# Minibinder design against an Apea-like HEPN domain-containing protein

The target was a bacterial Apea-like HEPN domain-containing protein, possibly a single domain of it.

Target sequence: MSHHPLLVNKIGGLMAGAHYDGIAGVMRLIEAGKEPDTFAVEVVTYHAVIESEIEAVISELVPRPEGLFTTSPRMSFGHKIHLLKALWAGAPDQADKLCAVLRRFQEVRNAVAHPDPKQIKGCVAGLTHAYREIDPTIGDEADILEVAQGICLFLQDGSNVTELKALFDGLGQLVNSGIPKVISGKDK

Starting binder: DDDDEVDEAFEEVIELIELLLRFLRIRPRKNGNPDEYEELEEELEPILDNVEEQRAAHRARRRRRR

The predicted pose of the binder on its target:
Amino acid sequence: MSHHPLLVNKIGGLMAGAHYDGIAGVMRLIEAGKEPDTFAVEVVTYHAVIESEIEAVISELVPRPEGLFTTSPRMSFGHKIHLLKALWAGAPDQADKLCAVLRRFQEVRNAVAHPDPKQIKGCVAGLTHAYREIDPTIGDEADILEVAQGICLFLQDGSNVTELKALFDGLGQLVNSGIPKVISGKDK
Amino acid sequence: DDDDEVDEAFEEVIELIELLLRFLRIRPRKNGNPDEYEELEEELEPILDNVEEQRAAHRARRRRRR
Repeated sequence: MSHHPLLVNKIGGLMAGAHYDGIAGVMRLIEAGKEPDTFAVEVVTYHAVIESEIEAVISELVPRPEGLFTTSPRMSFGHKIHLLKALWAGAPDQADKLCAVLRRFQEVRNAVAHPDPKQIKGCVAGLTHAYREIDPTIGDEADILEVAQGICLFLQDGSNVTELKALFDGLGQLVNSGIPKVISGKDK
Repeated sequence: DDDDEVDEAFEEVIELIELLLRFLRIRPRKNGNPDEYEELEEELEPILDNVEEQRAAHRARRRRRR
């Protein structure tokens, strides 16, 4: 849990002003990771955030998203993966790799719901292996939170060099004001 | 107490910058060009250095007060 709502709001303002690219799901995962719980609760939480991010991506890609995810019959996670793949505008081989990662994450989530420690360990190993196909730089000791964050980062779209430079300029200015000053509210 | 809040603020900012660096590394792979944002990574590194320097100065001041 963040102890500095003013700092969180100032960073959020910077992202909005710099045409923020929608890393809100990753920010939610960072907050959730600060208060760890049982592995099962963490997996269920991270899966829910990933599902929400998939819905957001799909909603940006379809012409009439209203009601798509809100009423009966509800789409399953697997249906959302199929739709995401069909709508994917990036490299097609990367879509296949992402879908494999998402299916492996669902397997981990299902394994913690019907707990079998050997099955859970195997499912986590399978998820990590699949994830390295989209991010070979991930460390050997990466945990499920780091994988979930990476999935959310990979789902993000829309940012370009100009938007990123504007964000970095704003962030640099915020930091140059002095972090202790920013959290006190004196640097307005 | 206030010193703890400042330390936590530094940790939050560092985590954000490390997340952005990770984004710059992952995002180009989605598009099939893994080095696309290398120059942007170089822009972000001085900002991280500045935050670390401020953190070190804060911790030095905190030690003197004890």

All structures were predicted and all binding outcomes were inferred from them; nothing was measured.

## Step 1

V6->A/R22->K/L24->G/R25->Q changed the binder's first helix. V6 had touched target P180, L24 lay against target F168, and R25 grazed target T137. R22 had reached target L153, with polar bonds to Y131, D135 and the E146 backbone.

Predicted affinity was compromised. K22 kept everything but the Y131 hydrogen bond, while A6 and G24 lost their hydrophobic partners. Those losses, and glycine's tendency to loosen helices, may have contributed.

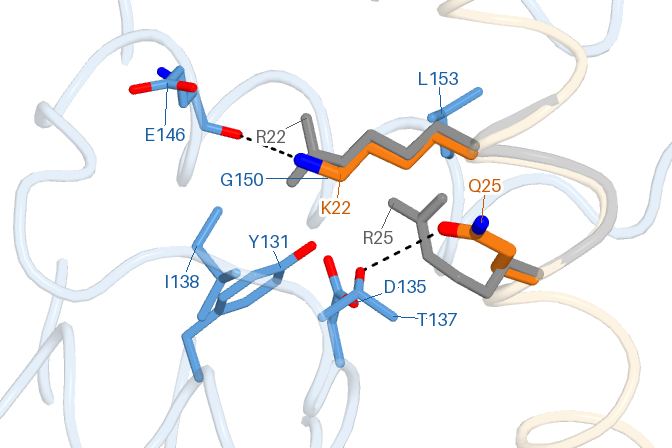
R22->K and R25->Q near target Y131, D135, T137 and E146, with old side chains gray, new ones orange and target residues blue. Throughout, dashed lines are the polar contacts of just the one model drawn; the discussion ignores those that don't recur across predictions.

## Step 2

In E12->D/I47->L, the first-helix glutamate had formed a salt bridge with target K34, and the second-helix isoleucine had rested on target G172 and V175.

The pair was predicted to disfavor complex formation. D12 bonded to target H3 instead of K34, and L47 added target L171. The contacts did not clearly explain the decline.

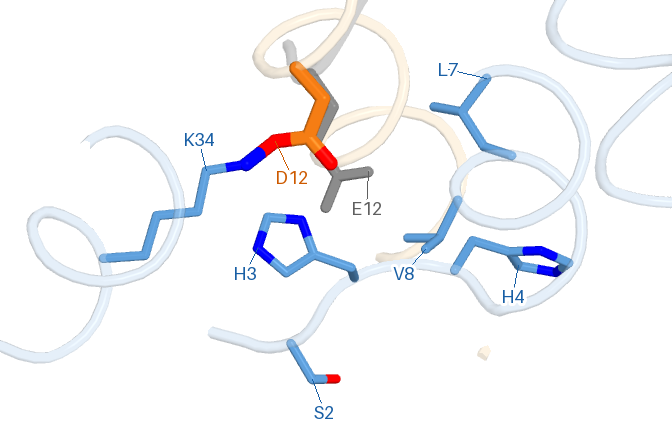
E12->D with target H3, H4, L7 and K34.

## Step 3

R22->S/E43->Y replaced the arginine bonded to target Y131, D135 and E146, and a second-helix glutamate paired with target K165.

When this was modeled, the complex was destabilized. Y43 found target F168 and D169, but S22 made no lasting contact, and binder I26 slipped off target D135 and F154. Serine was probably too short, though the lost K165 salt bridge may also have mattered.

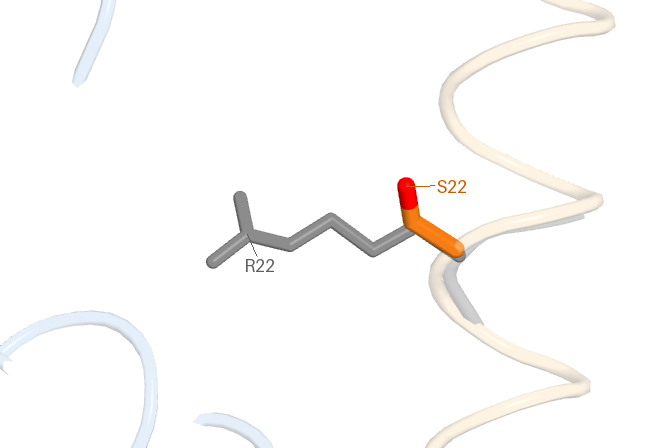
R22->S, with the old binder superimposed on the new pose and no target residue near enough to draw.

## Step 4

L24->F/R25->Q/I26->S/K30->R altered the end of the first helix. L24 had touched target F168, R25 brushed target T137, and I26 sat against target D135, L153 and F154. K30 had contacted target W88 and F154 and bonded to the backbone at A91 and F154 to Q156.

Carrying these mutations, the modeled complex appeared less stable than the baseline. The pose shifted: F24 stayed on target F168, but S26 moved to target T137 and R30 to target Q156 and D157. Losing both the hydrophobic contact at 26 and much of the lysine's network probably loosened this end.

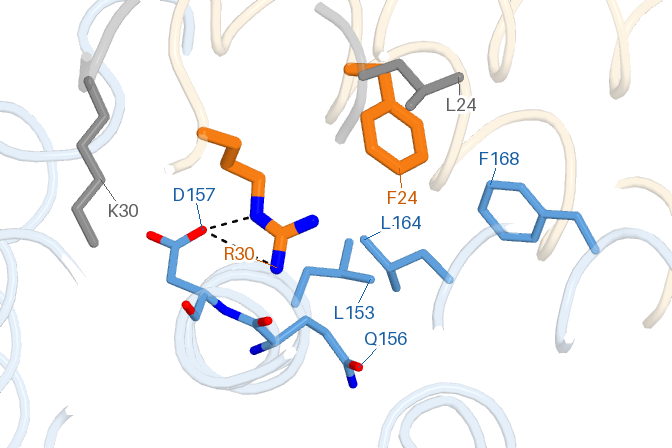
K30->R and L24->F near target Q156, D157 and F168, with the old binder superimposed on the new pose.

## Step 5

E8->Q/A9->M lay early in the first helix, where E8 had skimmed target H3 and A9 had met target I183.

With both in place, the binder was expected to bind worse. Q8 had no stable partner, while M9 spread over target L7, I179 and I183. The wider contact left the result unexplained, although confining a flexible methionine can carry a cost.

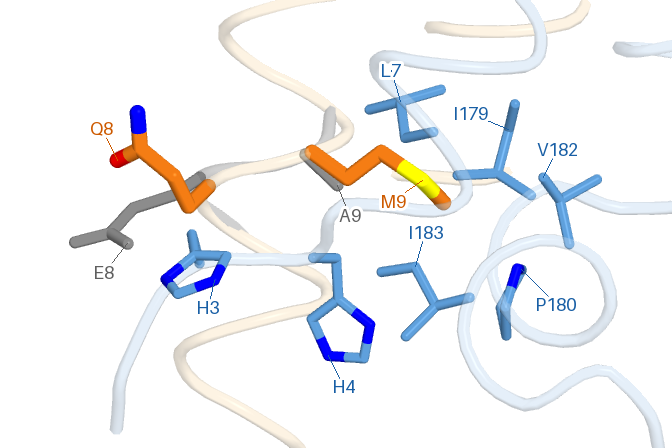
A9->M and E8->Q with target H3, L7, I179 and I183.

## Step 6

R25->K/I26->L/R29->I/L40->M involved both helices. R25 had grazed target T137, I26 had touched target D135, L153 and F154, and R29 target P136. L40 had covered target V161, L164, K165 and F168.

Predicted affinity was essentially unaltered. K25 had no lasting contact, L26 and I29 kept their predecessors' partners, and M40 lost only V161. Similar hydrophobic side chains seemed interchangeable at 26 and 40.

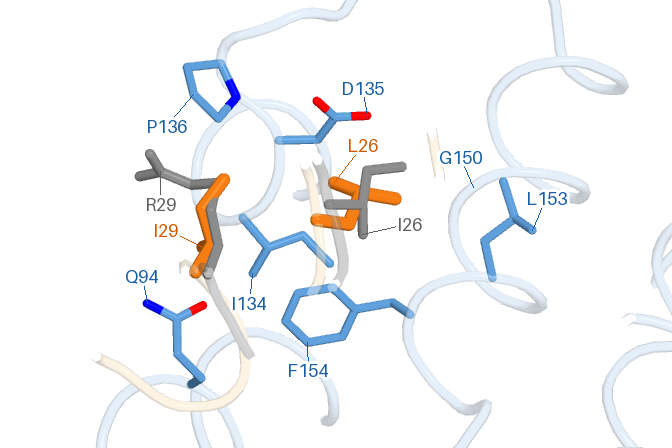
I26->L and R29->I with target D135, P136, L153 and F154.

## Step 7

E12->L/L19->V/L20->I/R25->Q ran along the first helix. E12 had paired with target K34, L19 had touched target V26 and L153, L20 target F168, and R25 had just reached target T137.

The set was predicted to disfavor complex formation. L12 met target M27 and I20 kept target F168, but V19 retained only target V26. Binder R22 also lost its bond to target Y131. Thinner packing at 19 and the missing polar bonds were possible causes.

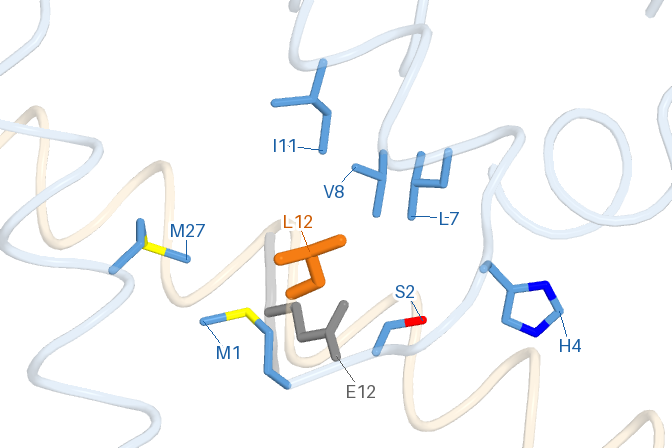
E12->L with target L7, I11 and M27.

## Step 8

E8->L/R22->M replaced a glutamate lightly touching target H3 and the arginine that engaged target Y131, D135, E146 and L153.

When this was modeled, the complex was about as stable as before. L8 made no consistent contact, M22 lay along target E146, Q149 and L153, and binder R25 took up a salt bridge with target D135. Position 22 apparently could do without charge, perhaps because its neighbor compensated.

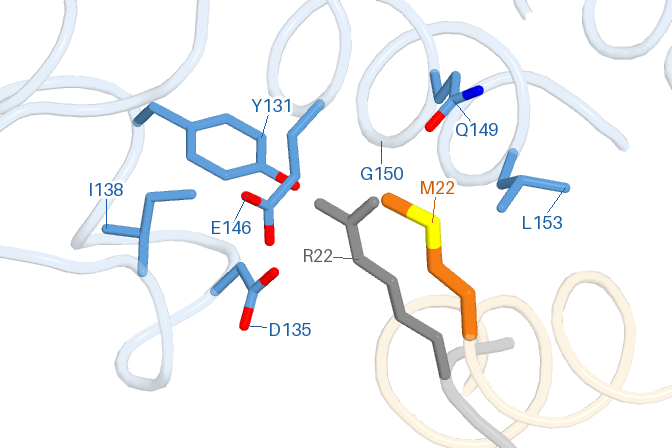
R22->M with target D135, E146, Q149 and L153.

## Step 9

V13->S/I17->Y/I26->T/Q54->K spanned both helices. V13 had touched target L7, I17 grazed target L171, and I26 met target D135, L153 and F154. Q54 had bonded to the target backbone at V175 and I179.

Carrying these mutations, the predicted complex appeared far less stable than the baseline. No reliable pose emerged, so new contacts were unknown. Putting small polar residues at the hydrophobic positions 13 and 26 was a plausible cause.

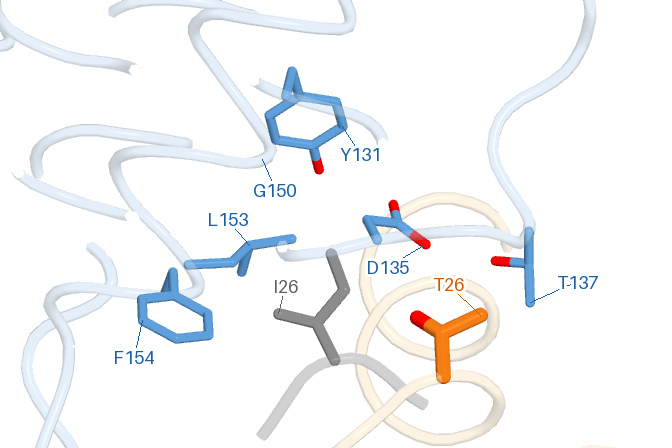
I26->T near target D135, L153 and F154, with the variant superimposed on the earlier design's pose.

## Step 10

L40->W/L44->E replaced second-helix leucines that both rested on target F168, with L40 also touching V161, L164 and K165.

With these in place, the binder was expected to bind far worse, and it could not be placed with confidence. Tryptophan may have been too bulky, and glutamate would have brought a charge against a hydrophobic surface.

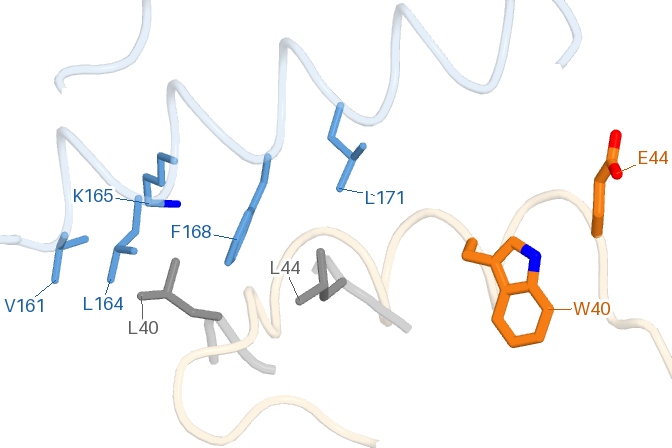
L40->W and L44->E near target L164, K165 and F168, with the variant superimposed on the earlier design's pose.

## Step 11

In R27->Q/E36->D, the first-helix arginine had formed a salt bridge with target D157, while the second-helix glutamate had no regular partner.

Predicted affinity improved, and this design became the baseline. Q27 bonded to the backbone of target Q156 and lay against D157 and G158, and D36 touched target V161. Binder F23 and N31 gained target G158 and S159, respectively. The shorter side chains may have let the binder settle closer to this target loop, though neither mutation was tried alone.

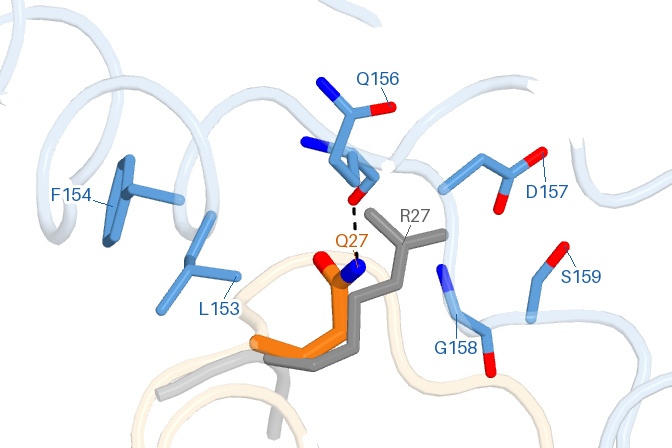
R27->Q with target Q156, D157, G158 and S159.

## Step 12

L20->I/F23->E/I26->S/E43->A was made on the new baseline. L20 had touched target F168; F23 sat among target Y20, L153, Q156, G158 and L164; and I26 met target D135, G150, L153 and F154. E43's contacts included a salt bridge with target K165.

The set was predicted to strongly disfavor complex formation and gave no dependable pose. A charge at 23 and a small polar residue at 26 probably stripped the hydrophobic cover from target L153.

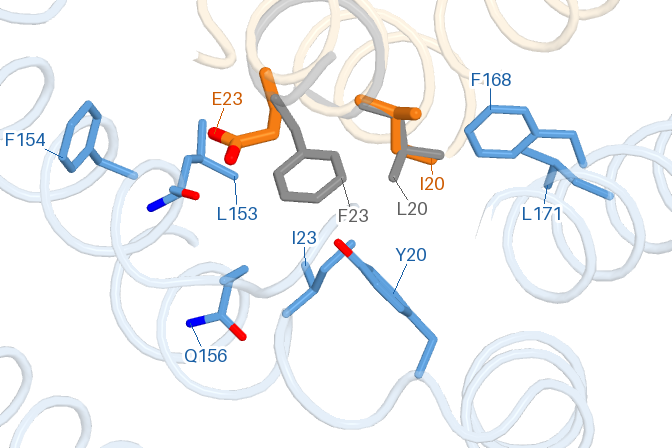
F23->E and L20->I near target Y20, L153 and F168, with the variant superimposed on the earlier design's pose.

## Step 13

F23->L/L40->M replaced the ring lodged between target Y20, L153, Q156, G158 and L164, and the leucine on target L164, K165 and F168.

When this was modeled, the complex was destabilized. M40 added target V161, whereas L23 kept only target L153 and L164. Since L40->M had been tolerated in step 6, an underfilled site at 23 was the likelier cause.

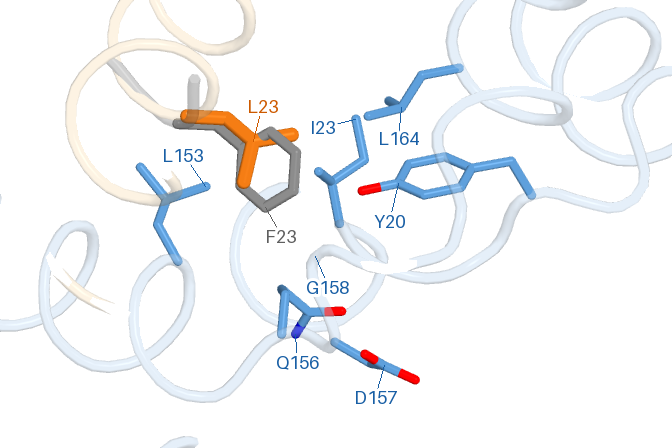
F23->L with target Y20, L153, Q156, G158 and L164.

## Step 14

A9->V/L19->I/I26->L/R29->I lay in the first helix. A9 had touched target I183, L19 target V26, I30 and L153, and I26 target D135, G150, L153 and F154. R29 had contacted target W88 and D157 and the backbone of L155, Q156 and S159.

Carrying these mutations, the modeled complex appeared more stable than the baseline, and the design replaced it. V9 added target L7, and I19 nestled among target I23, V26, M27 and I30. L26 kept target D135 and L153, while I29 only skimmed the target. Binder L20 and F23 also gained target I23. Because the mutations at 26 and 29 had been part of a neutral set in step 6, better hydrophobic fit at 9 and 19 was the likelier source.

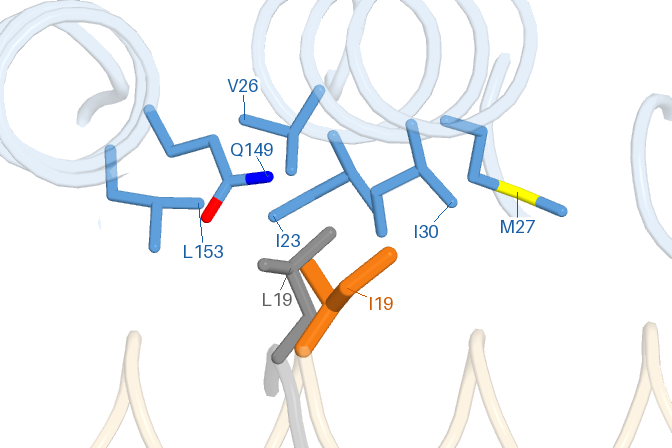
L19->I with target I23, V26, M27 and I30.

## Step 15

F10->Y/E12->M/R22->N/F23->W changed the first helix of this baseline. F10 had touched target I179 and P180, and E12 had bonded to target H3. R22 had bonded to target E146 and Q149 and leaned on L153, while F23 met target I23, L153, Q156, G158 and L164.

With these in place, the binder was expected to bind worse. Y10 lost target P180, and M12 and N22 lost their hydrogen bonds. W23 added target Y20, D157 and a bond to the Q156 backbone. The losses may have outweighed that gain, or the larger ring may have fitted poorly.

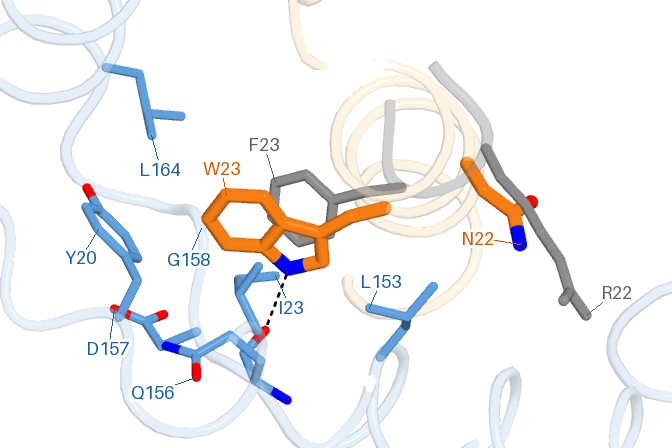
F23->W and R22->N with target Y20, I23, L153 and Q156.

## Step 16

F23->V/Q54->H replaced the ring between target I23, L153 and L164, and the second-helix glutamine bonded to the target backbone at V175 and I179.

Predicted affinity was severely compromised, and no trustworthy pose was found. Valine was probably too small for the site, although histidine may also have broken the backbone bonds.

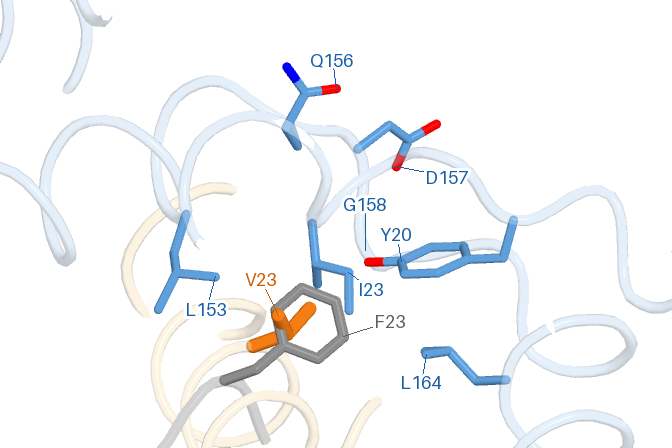
F23->V with target I23, L153, Q156 and L164.

## Step 17

F10->I/F23->R removed aromatic rings from the first helix. F10 had covered target I179 and P180, and F23 target I23, L153, Q156, G158 and L164.

The pair was predicted to strongly disfavor complex formation. I10 kept only target I179, and R23 only target L153 and L164. Binder Q27 also lost its bond to target G158. Reduced packing and a charge in a largely hydrophobic site probably both hurt.

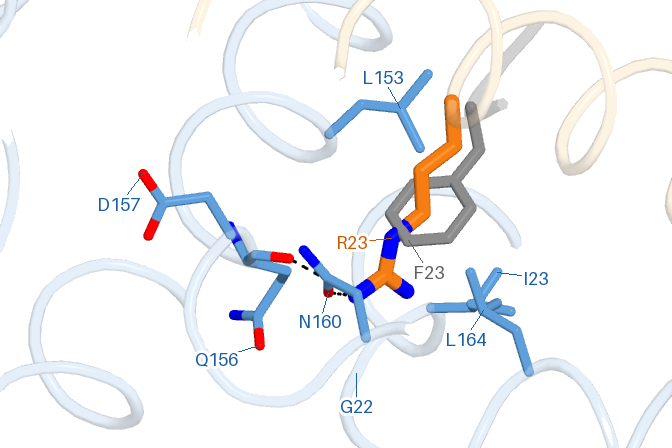
F23->R with target I23, L153, D157 and L164.

## Best design and target preferences

The best design came from step 14 and carried A9->V/L19->I/I26->L/R27->Q/R29->I/E36->D. It was predicted to bind far better than the start, with a confidently modeled interface.

Final binder: DDDDEVDEVFEEVIELIEILLRFLRLQPIKNGNPDDYEELEEELEPILDNVEEQRAAHRARRRRRR

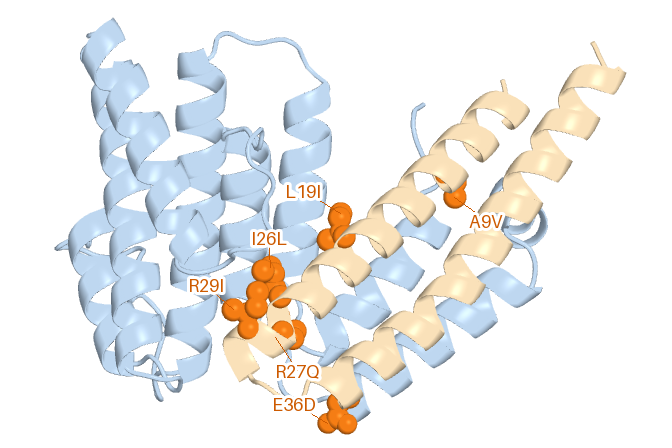
The whole final complex, with the target pale blue, the binder pale orange and side chains that differ from the start as orange spheres.

The predictions favored a well-fitted hydrophobic face across both binder helices, although mutations always came in groups, so individual roles were inferred. Phenylalanine suited position 23, between target I23, L153 and L164; every variant with a smaller, larger or charged residue there fared worse. Isoleucine at 19 matched the target patch from I23 to I30, and leucine or isoleucine at 26 covered target L153. Binder V9, F10 and V13 met target L7, I179, P180 and I183. Leucines at 20, 24, 40 and 44 surrounded target F168, with methionine also tolerated at 40.

Around that face, the models favored a long arginine or methionine at 22, glutamine at 27 together with aspartate at 36, and keeping E12, K30, E43 and Q54 for their polar contacts. They argued against charges at 23 or 44, small polar residues at 13 or 26, glycine at 24 and tryptophan at 40. Extra contacts from a larger side chain did not by themselves signal better predicted binding.